Nanobody designs against a Paenibacillus FeS cluster biogenesis protein

A tryptophan marked the site on this target, an FeS cluster biogenesis domain-containing protein from Paenibacillus. It sat on a strand, near a proline-rich loop and several charged side chains. All structures here, and all gains, losses and ties in binding, were computed rather than measured.

Target: MQITMTDGAVEQIKNKLPAGDGELKLAFDTEDCGCAVTGVPTLWITDRPNKQDVRAEGTPIPVWYDKHHELYFEDRMTLDYEPSRGDFVLKSRGQIYNAKMRLVDKRQQH

Starting nanobody: QVQLVESGGGLVQAEGSLRLSCLVSGDTFSSSDMGWYRQAPGKQREFVARIWSDGSTAYADSVRGRFTISKDNSKKTLYLQMGSLQPEDTAVYYCRLVSYREYWGQGTQVTVSS

The two are predicted to dock like this:
């Protein structure tokens, strides 16, 4: 699975990864979508990749994703950042997966 | 088949210096993100330093200004230059490589005596 990150997206992610500690994950988040069984793509900061996580190709910052979710995405997507709204955008040639995608820090909740 | 071998650990007095090395066997070294982590006895493994494939770096606050991460693509070797060592730096240090998956070395012991 190949993801192209725009320069704006790279800059925003580096600004929000404190000290480079953490991992960036493209995940499904069922809490944001309002659908009982369908996830919404979301960017997470996590402590470590999970056993099933693999790295997307073409990203200057590693983006992990659950390999089982690969069937839900197209092979080539773009991760963009909209500075006027402060949102990330996940899209392909054919569709927009999430136009208001937030970067959520999931690390170390005790 | 990627393998990582750490070396350069040992016993050193406080305020001393060490340089850790991580030799990588495999074809992905220059395009991979790499890092150093450490684990003290009875504690969880913690982040120390990271170098991305574009050459940019990041450090844990506890080591910033004292440690320097670097890599030599021709030798397929990741380095951690450790200065101003303190007893709190005593741990097993692990090399990490990220390509399609993550890979870990076996670790090298660093012991800082007072």
């Amino acid at each position: 699975m190949q993801i192209t990150m725009t320069d704006g997206a790279v800059e925003q992610i580096k600004n929000k990864l404190p000290a480079g500690d953490g991992e960036l994950k493209l995940a499904f988040d069922t809490e944001d979508c309002g659908c009982a069984v369908t996830g919404v793509p979301t960017l997470w900061i996590t402590d470590r990749p999970n056993k099933q996580d693999v790295r997307a190709e073409g990203t200057p910052i590693p983006v992990w994703y659950d390999k089982h979710h690969e069937l839900y995405f197209e092979d080539r997507m773009t991760l963009d950042y909209e500075p006027s709204r402060g949102d990330f955008v996940l899209k392909s040639r054919g569709q927009i997966y999430n136009a208001k995608m937030r970067l959520v820090d999931k690390r170390q909740q005790h | 088949q990627v393998q990582l071998v750490e070396s350069g650990g040992g016993l050193v007095q406080a305020e001393g210096s060490l340089r850790l090395s991580c030799l990588v066997s495999g074809d992905t070294f220059s395009s991979s993100d790499m890092g150093w982590y450490r684990q003290a006895p009875g504690k969880q493994r913690e982040f120390v330093a990271r170098i991305w494939s574009d050459g940019s770096t990041a450090y844990a606050d506890s080591v910033r200004g004292r440690f320097t991460i670097s890599k030599d693509n021709s030798k397929k070797t990741l380095y951690l230059q450790m200065g101003s060592l303190q007893p709190e730096d005593t741990a097993v240090y692990y090399c990490r490589l990220v390509s399609y998956r993550e890979y870990w070395g076996q670790g090298t012991q660093v012991t800082v005596s007072s």

Numbering ran sequentially along each chain, without an antibody scheme. Substitutions always refer to the nanobody, whose starting sequence served as the first lead.

Design 1. W52->Y replaced a CDR2 tryptophan that lay against target G20. Basically, the substitution pushed predicted binding upward. The tyrosine rested on target I61 and P62 instead, suggesting that the smaller ring suited this nonpolar stretch of loop. This became the current lead.

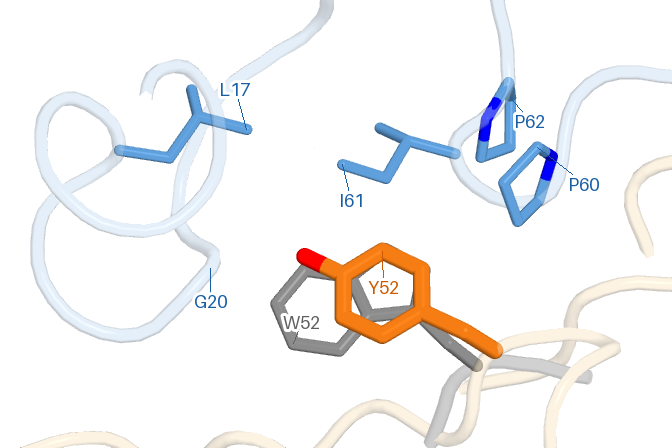
W52->Y near target G20, I61 and P62, with the old side chain gray, the new one orange and target residues blue. Only one of the repeated predictions is pictured each time, with dashes for its possible hydrogen bonds; a bond that most other predictions lack is treated as absent in the text.

Design 2. S53->I changed a CDR2 serine that grazed target R55, T59 and P60, while R96->N removed a CDR3 arginine salt-bridged to target E23. Next to the current lead, the variant was predicted to bind far worse. No reliable pose emerged. Losing the charge pair was a plausible cause, though the bulkier isoleucine could have contributed.

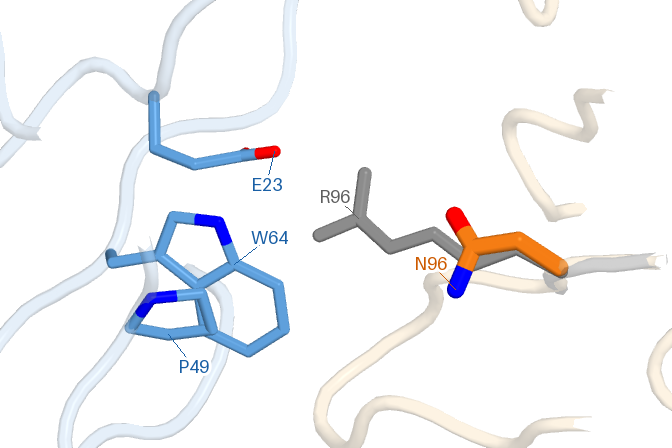
R96->N with target E23, P49 and W64.

Design 3. V98->I enlarged a CDR3 valine nestled against target P62 and W64. Judged against the current lead, it conferred diminished binding in the model. Isoleucine kept that packing and added a backbone hydrogen bond to target R55, so the contacts did not explain the decline.

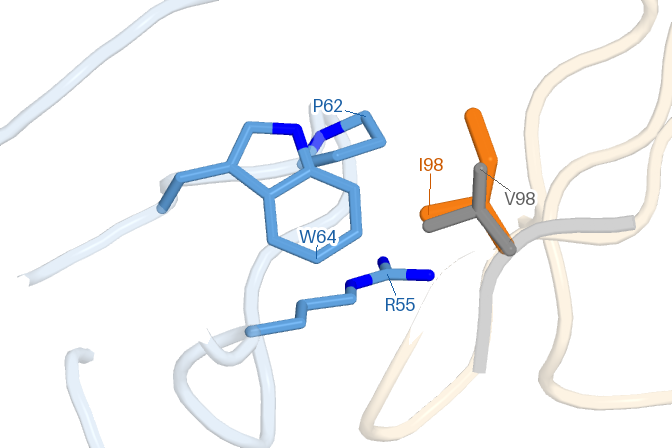
V98->I with target R55, P62 and W64.

Design 4. Y59->L replaced a CDR2 tyrosine that only brushed target A19. Basically, predicted binding went nowhere. Leucine touched A19 just as lightly, as might be expected at the rim of an interface, and the lead kept its tyrosine.

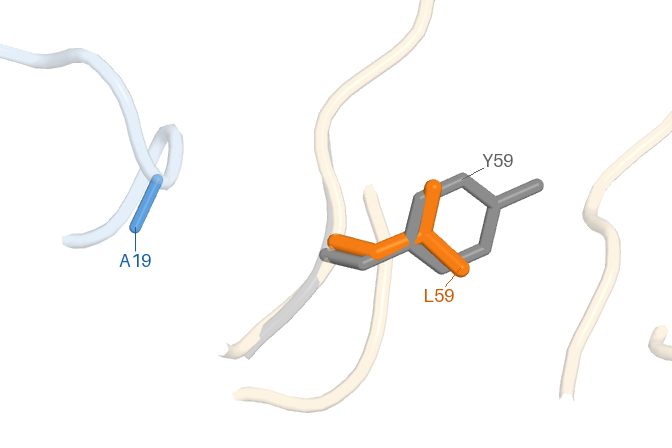
Y59->L beside target A19.

Design 5. R50->K and S53->N both fell in CDR2. The arginine had hydrogen-bonded to the backbone of target G20 and G22 and paired with target E23, while the serine was peripheral. Next to the current lead, the variant was expected to bind far worse. Lysine kept the backbone bonds and lay against G20 but lost the salt bridge. Asparagine found no stable partner, and nanobody R101 left target V54. Lysine may have lacked the reach of arginine's broad guanidinium group, although its effect was not isolated.

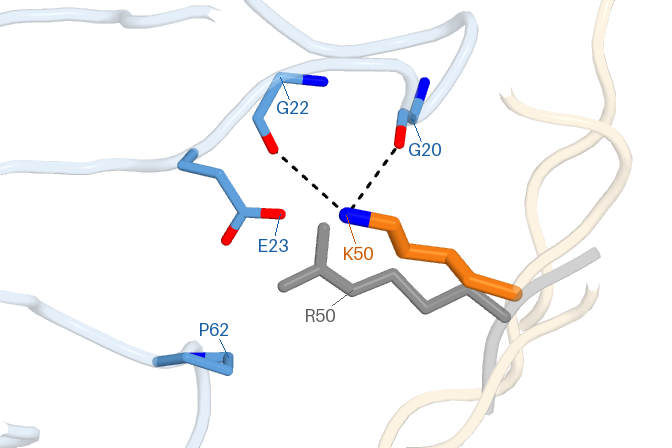
R50->K with target G20, G22 and E23.

Design 6. R50->Y replaced the same arginine, and Y100->E replaced a CDR3 tyrosine that touched target V54, paired backbones with target R55 and hydrogen-bonded to target K67. Judged against the current lead, the pair greatly diminished predicted binding. The complex could not be placed with confidence. Position 50 had lost its charge, and the new glutamate may have been unwelcome near target E70.

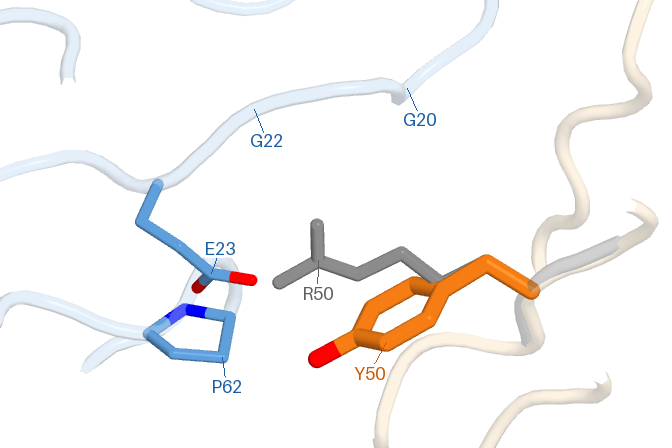
R50->Y with target G20, G22 and E23.

Design 7. R50->L again removed the arginine facing target E23. With it came S56->D, at a CDR2 serine hydrogen-bonded to target K14, and R101->V, at a CDR3 arginine resting on target V54. Basically, the trio pushed computed binding sharply downward. There was no dependable pose. Leucine could not reproduce arginine's polar bonds, but any of the substitutions might have been responsible.

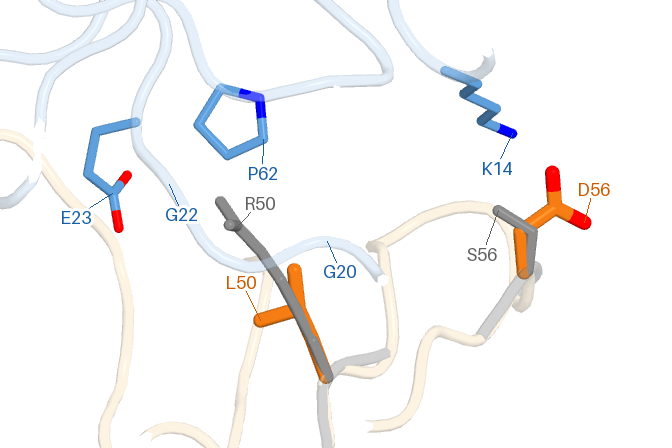
R50->L and S56->D with target K14, G20, G22 and E23.

Design 8. Y52->P and Y100->T removed the rings lying on target I61 and P62 and on target V54, respectively. Next to the current lead, the variant was modelled as binding far worse. Its placement was uncertain. Both replacements offered less packing surface, and proline may also have distorted CDR2.

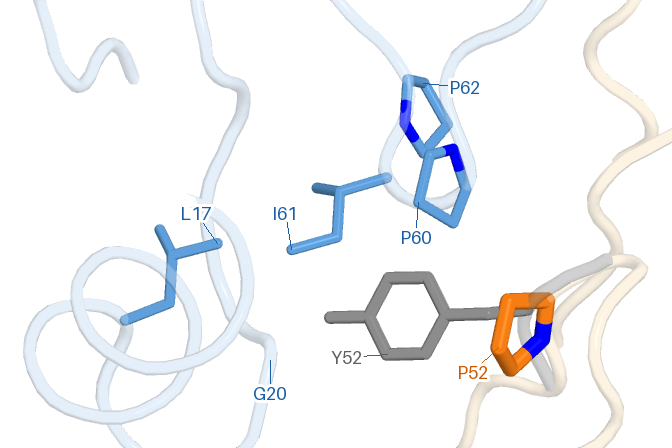
Y52->P with target P60, I61 and P62.

Design 9. Y52->F took the hydroxyl off the ring contacting target I61 and P62, and S99->E changed a CDR3 serine that skimmed target R55. Judged against the current lead, they conferred essentially no change in predicted binding. Phenylalanine retained P62, glutamate stayed marginal, and nanobody V98 gained packing on R55. The ring seemed to matter more than its hydroxyl, unless the effects offset each other. Neither substitution was kept.

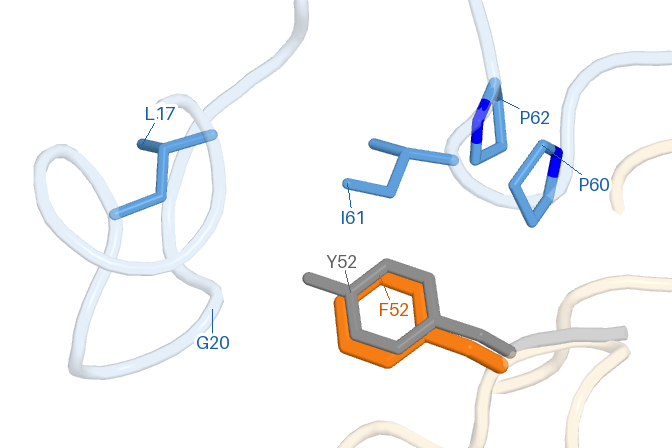
Y52->F with target I61 and P62.

Design 10. Y59->I and S99->Y altered residues in slight contact with target A19 and R55, respectively, and R96->K altered a partner of target E23. Basically, the set drove expected binding far downward. No convincing pose was found. Positive charge alone may not have sufficed at 96, though the other substitutions clouded that inference.

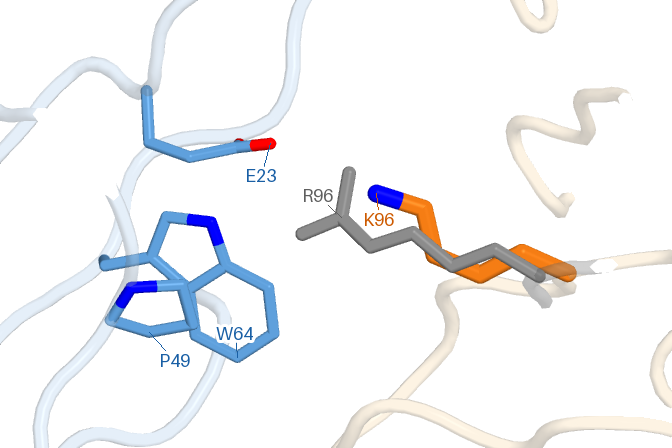
R96->K with target E23, P49 and W64.

Design 11. S31->Y enlarged a CDR1 serine at the edge of target R55, while Y52->A removed the ring against target I61 and P62. Next to the current lead, the variant was predicted to bind much less well. The model gave no trustworthy arrangement. Alanine probably left the proline loop uncovered, and the new tyrosine may have crowded R55.

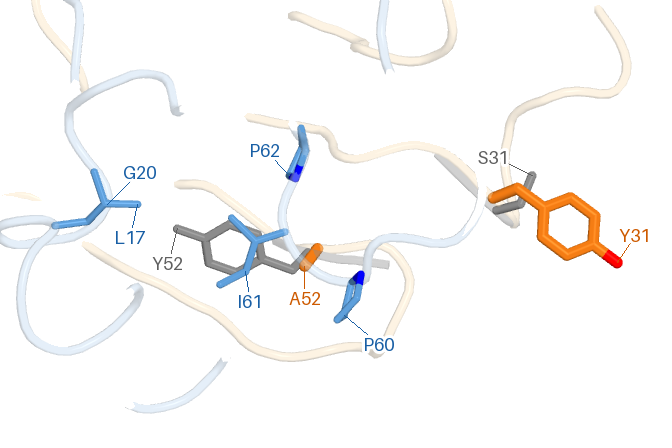
Y52->A and S31->Y, with target I61 and P62 drawn.

Design 12. A58->G trimmed a CDR2 alanine barely reaching target A19 and G20. V98->I returned at the position facing target P62 and W64, and Y100->F removed the hydroxyl from the tyrosine bonded to target K67. Judged against the current lead, the combination conferred improved binding in the model. Glycine brushed target P18 and A19, isoleucine kept its packing, and nanobody R50 settled onto G20. Phenylalanine held the backbone pairing with target R55 but lost V54 and K67. The contacts offered no clear explanation, and V98->I alone had been unfavorable. All three substitutions entered the new lead.

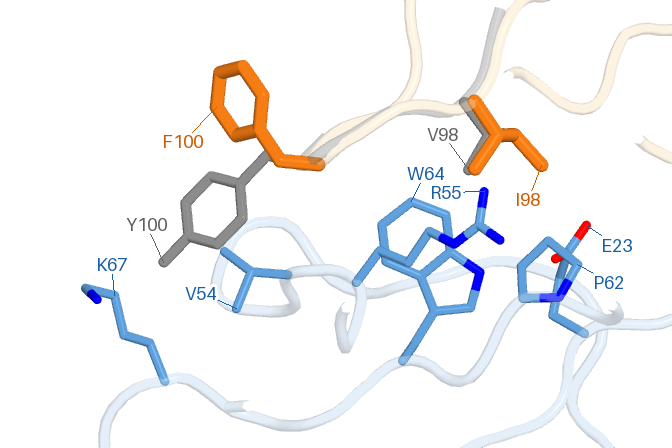
Y100->F and V98->I with target V54, R55, P62, W64 and K67.

Design 13. G58->D put an acid at the glycine bordering target P18 and A19, and R96->K again replaced the arginine paired with target E23. Basically, predicted binding fell steeply. The nanobody adopted a different pose, with lysine bridging to target D32 and aspartate lacking a steady contact. This fitted the idea that R96 anchored the original orientation, although the aspartate could also have dislodged it.

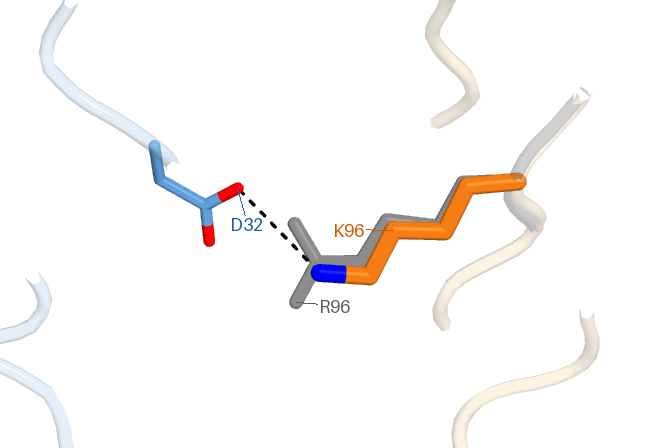
R96->K with target D32.

Design 14. D33->R reversed the charge of a CDR1 aspartate that lay on target P62 and, in the starting design, had paired with target R55. Next to the current lead, the variant was computed to bind far worse. It had no well-defined pose. A long cation probably fitted poorly so close to target R55 and the nanobody's own arginines.

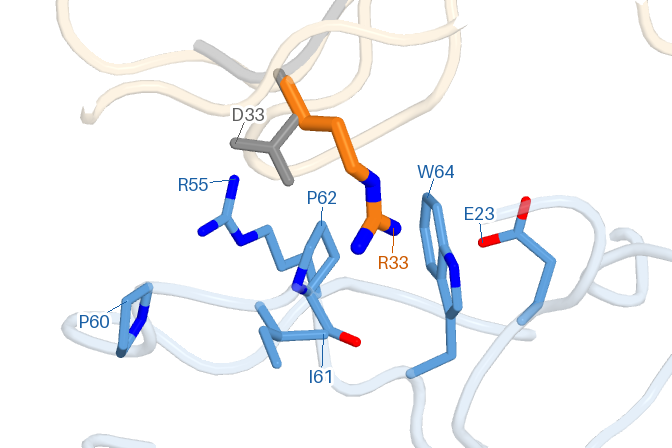
D33->R with target E23, R55, P62 and W64.

Design 15. D33->Y changed the same neighbor of target P62, S99->P changed the serine skimming target R55, and F100->Y restored the hydroxyl to the residue backbone-paired with R55. Judged against the current lead, they conferred greatly diminished predicted binding. No pose was credible. Tyrosine may have been too large at 33, or proline may have disturbed the adjacent backbone pairing.

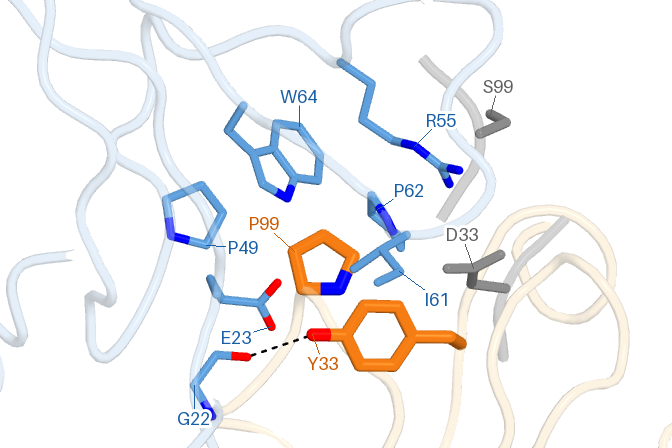
D33->Y and S99->P with target R55, P62 and W64.

Design 16. D33->S shortened and neutralized the residue on target P62, and F100->R replaced the phenylalanine backbone-paired with target R55. Basically, the pair pushed modelled binding upward. Serine stayed on P62. Arginine kept the pairing, added a hydrogen bond to the R55 backbone, packed on target V54 and formed a salt bridge with target E70. Nanobody S31 also gained a backbone hydrogen bond to R55, and nanobody D54 met target P60. Reaching E70 was an attractive explanation, but neither substitution was tested alone. This became the current lead.

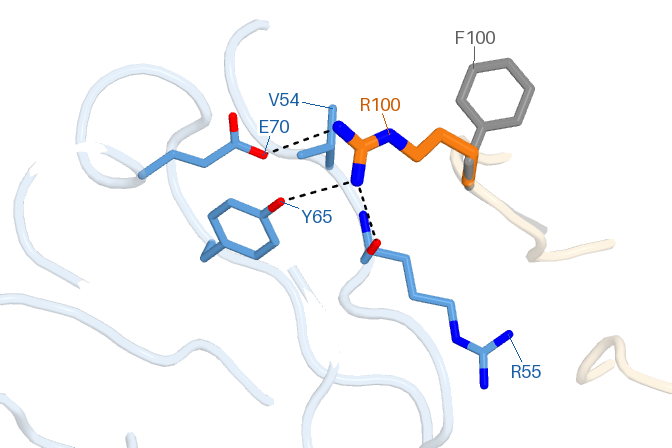
F100->R with target V54, R55, Y65 and E70.

Design 17. E102->K reversed the charge of a CDR3 glutamate lying against target P49 and W64. Next to the current lead, the variant was predicted to bind far worse. It could not be positioned reliably. Repulsion from nearby target R48 was a possible reason, although the glutamate had shown no salt bridge there.

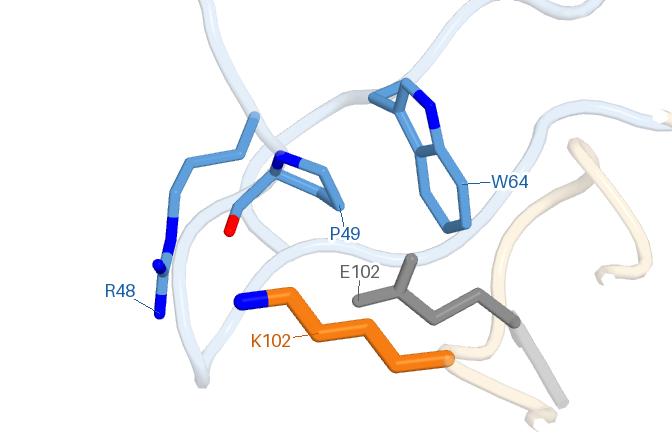
E102->K with target R48, P49 and W64.

Design 16 was the best overall, carrying D33->S, W52->Y, A58->G, V98->I and Y100->R. It had a confidently modelled interface and was predicted to bind far better than the starting nanobody.

Final nanobody: QVQLVESGGGLVQAEGSLRLSCLVSGDTFSSSSMGWYRQAPGKQREFVARIYSDGSTGYADSVRGRFTISKDNSKKTLYLQMGSLQPEDTAVYYCRLISRREYWGQGTQVTVSS

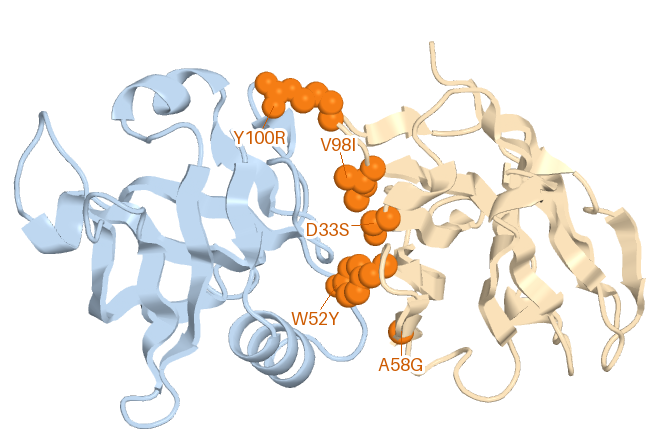
The final complex, with the target pale blue, the nanobody pale orange and side chains that differ from the start as orange spheres.

For this target, the predictions favored nonpolar cover over I61, P62 and W64, supplied by a single aromatic ring at nanobody position 52, a small residue at 33 and a branched aliphatic residue at 98. Around that patch they favored arginine at 96 for target E23, and arginine at 100 for target E70, with its backbone paired to target R55. Nanobody F47 and R50 lay against the target's G20 loop, nanobody D54 and S56 engaged target K14, and nanobody E102 rested on target P49 and W64.

The predictions argued most directly against arginine at 33 and lysine at 102. Replacing R50 or R96, even with lysine, or removing the ring at 52 also went with large predicted losses, though always alongside other substitutions.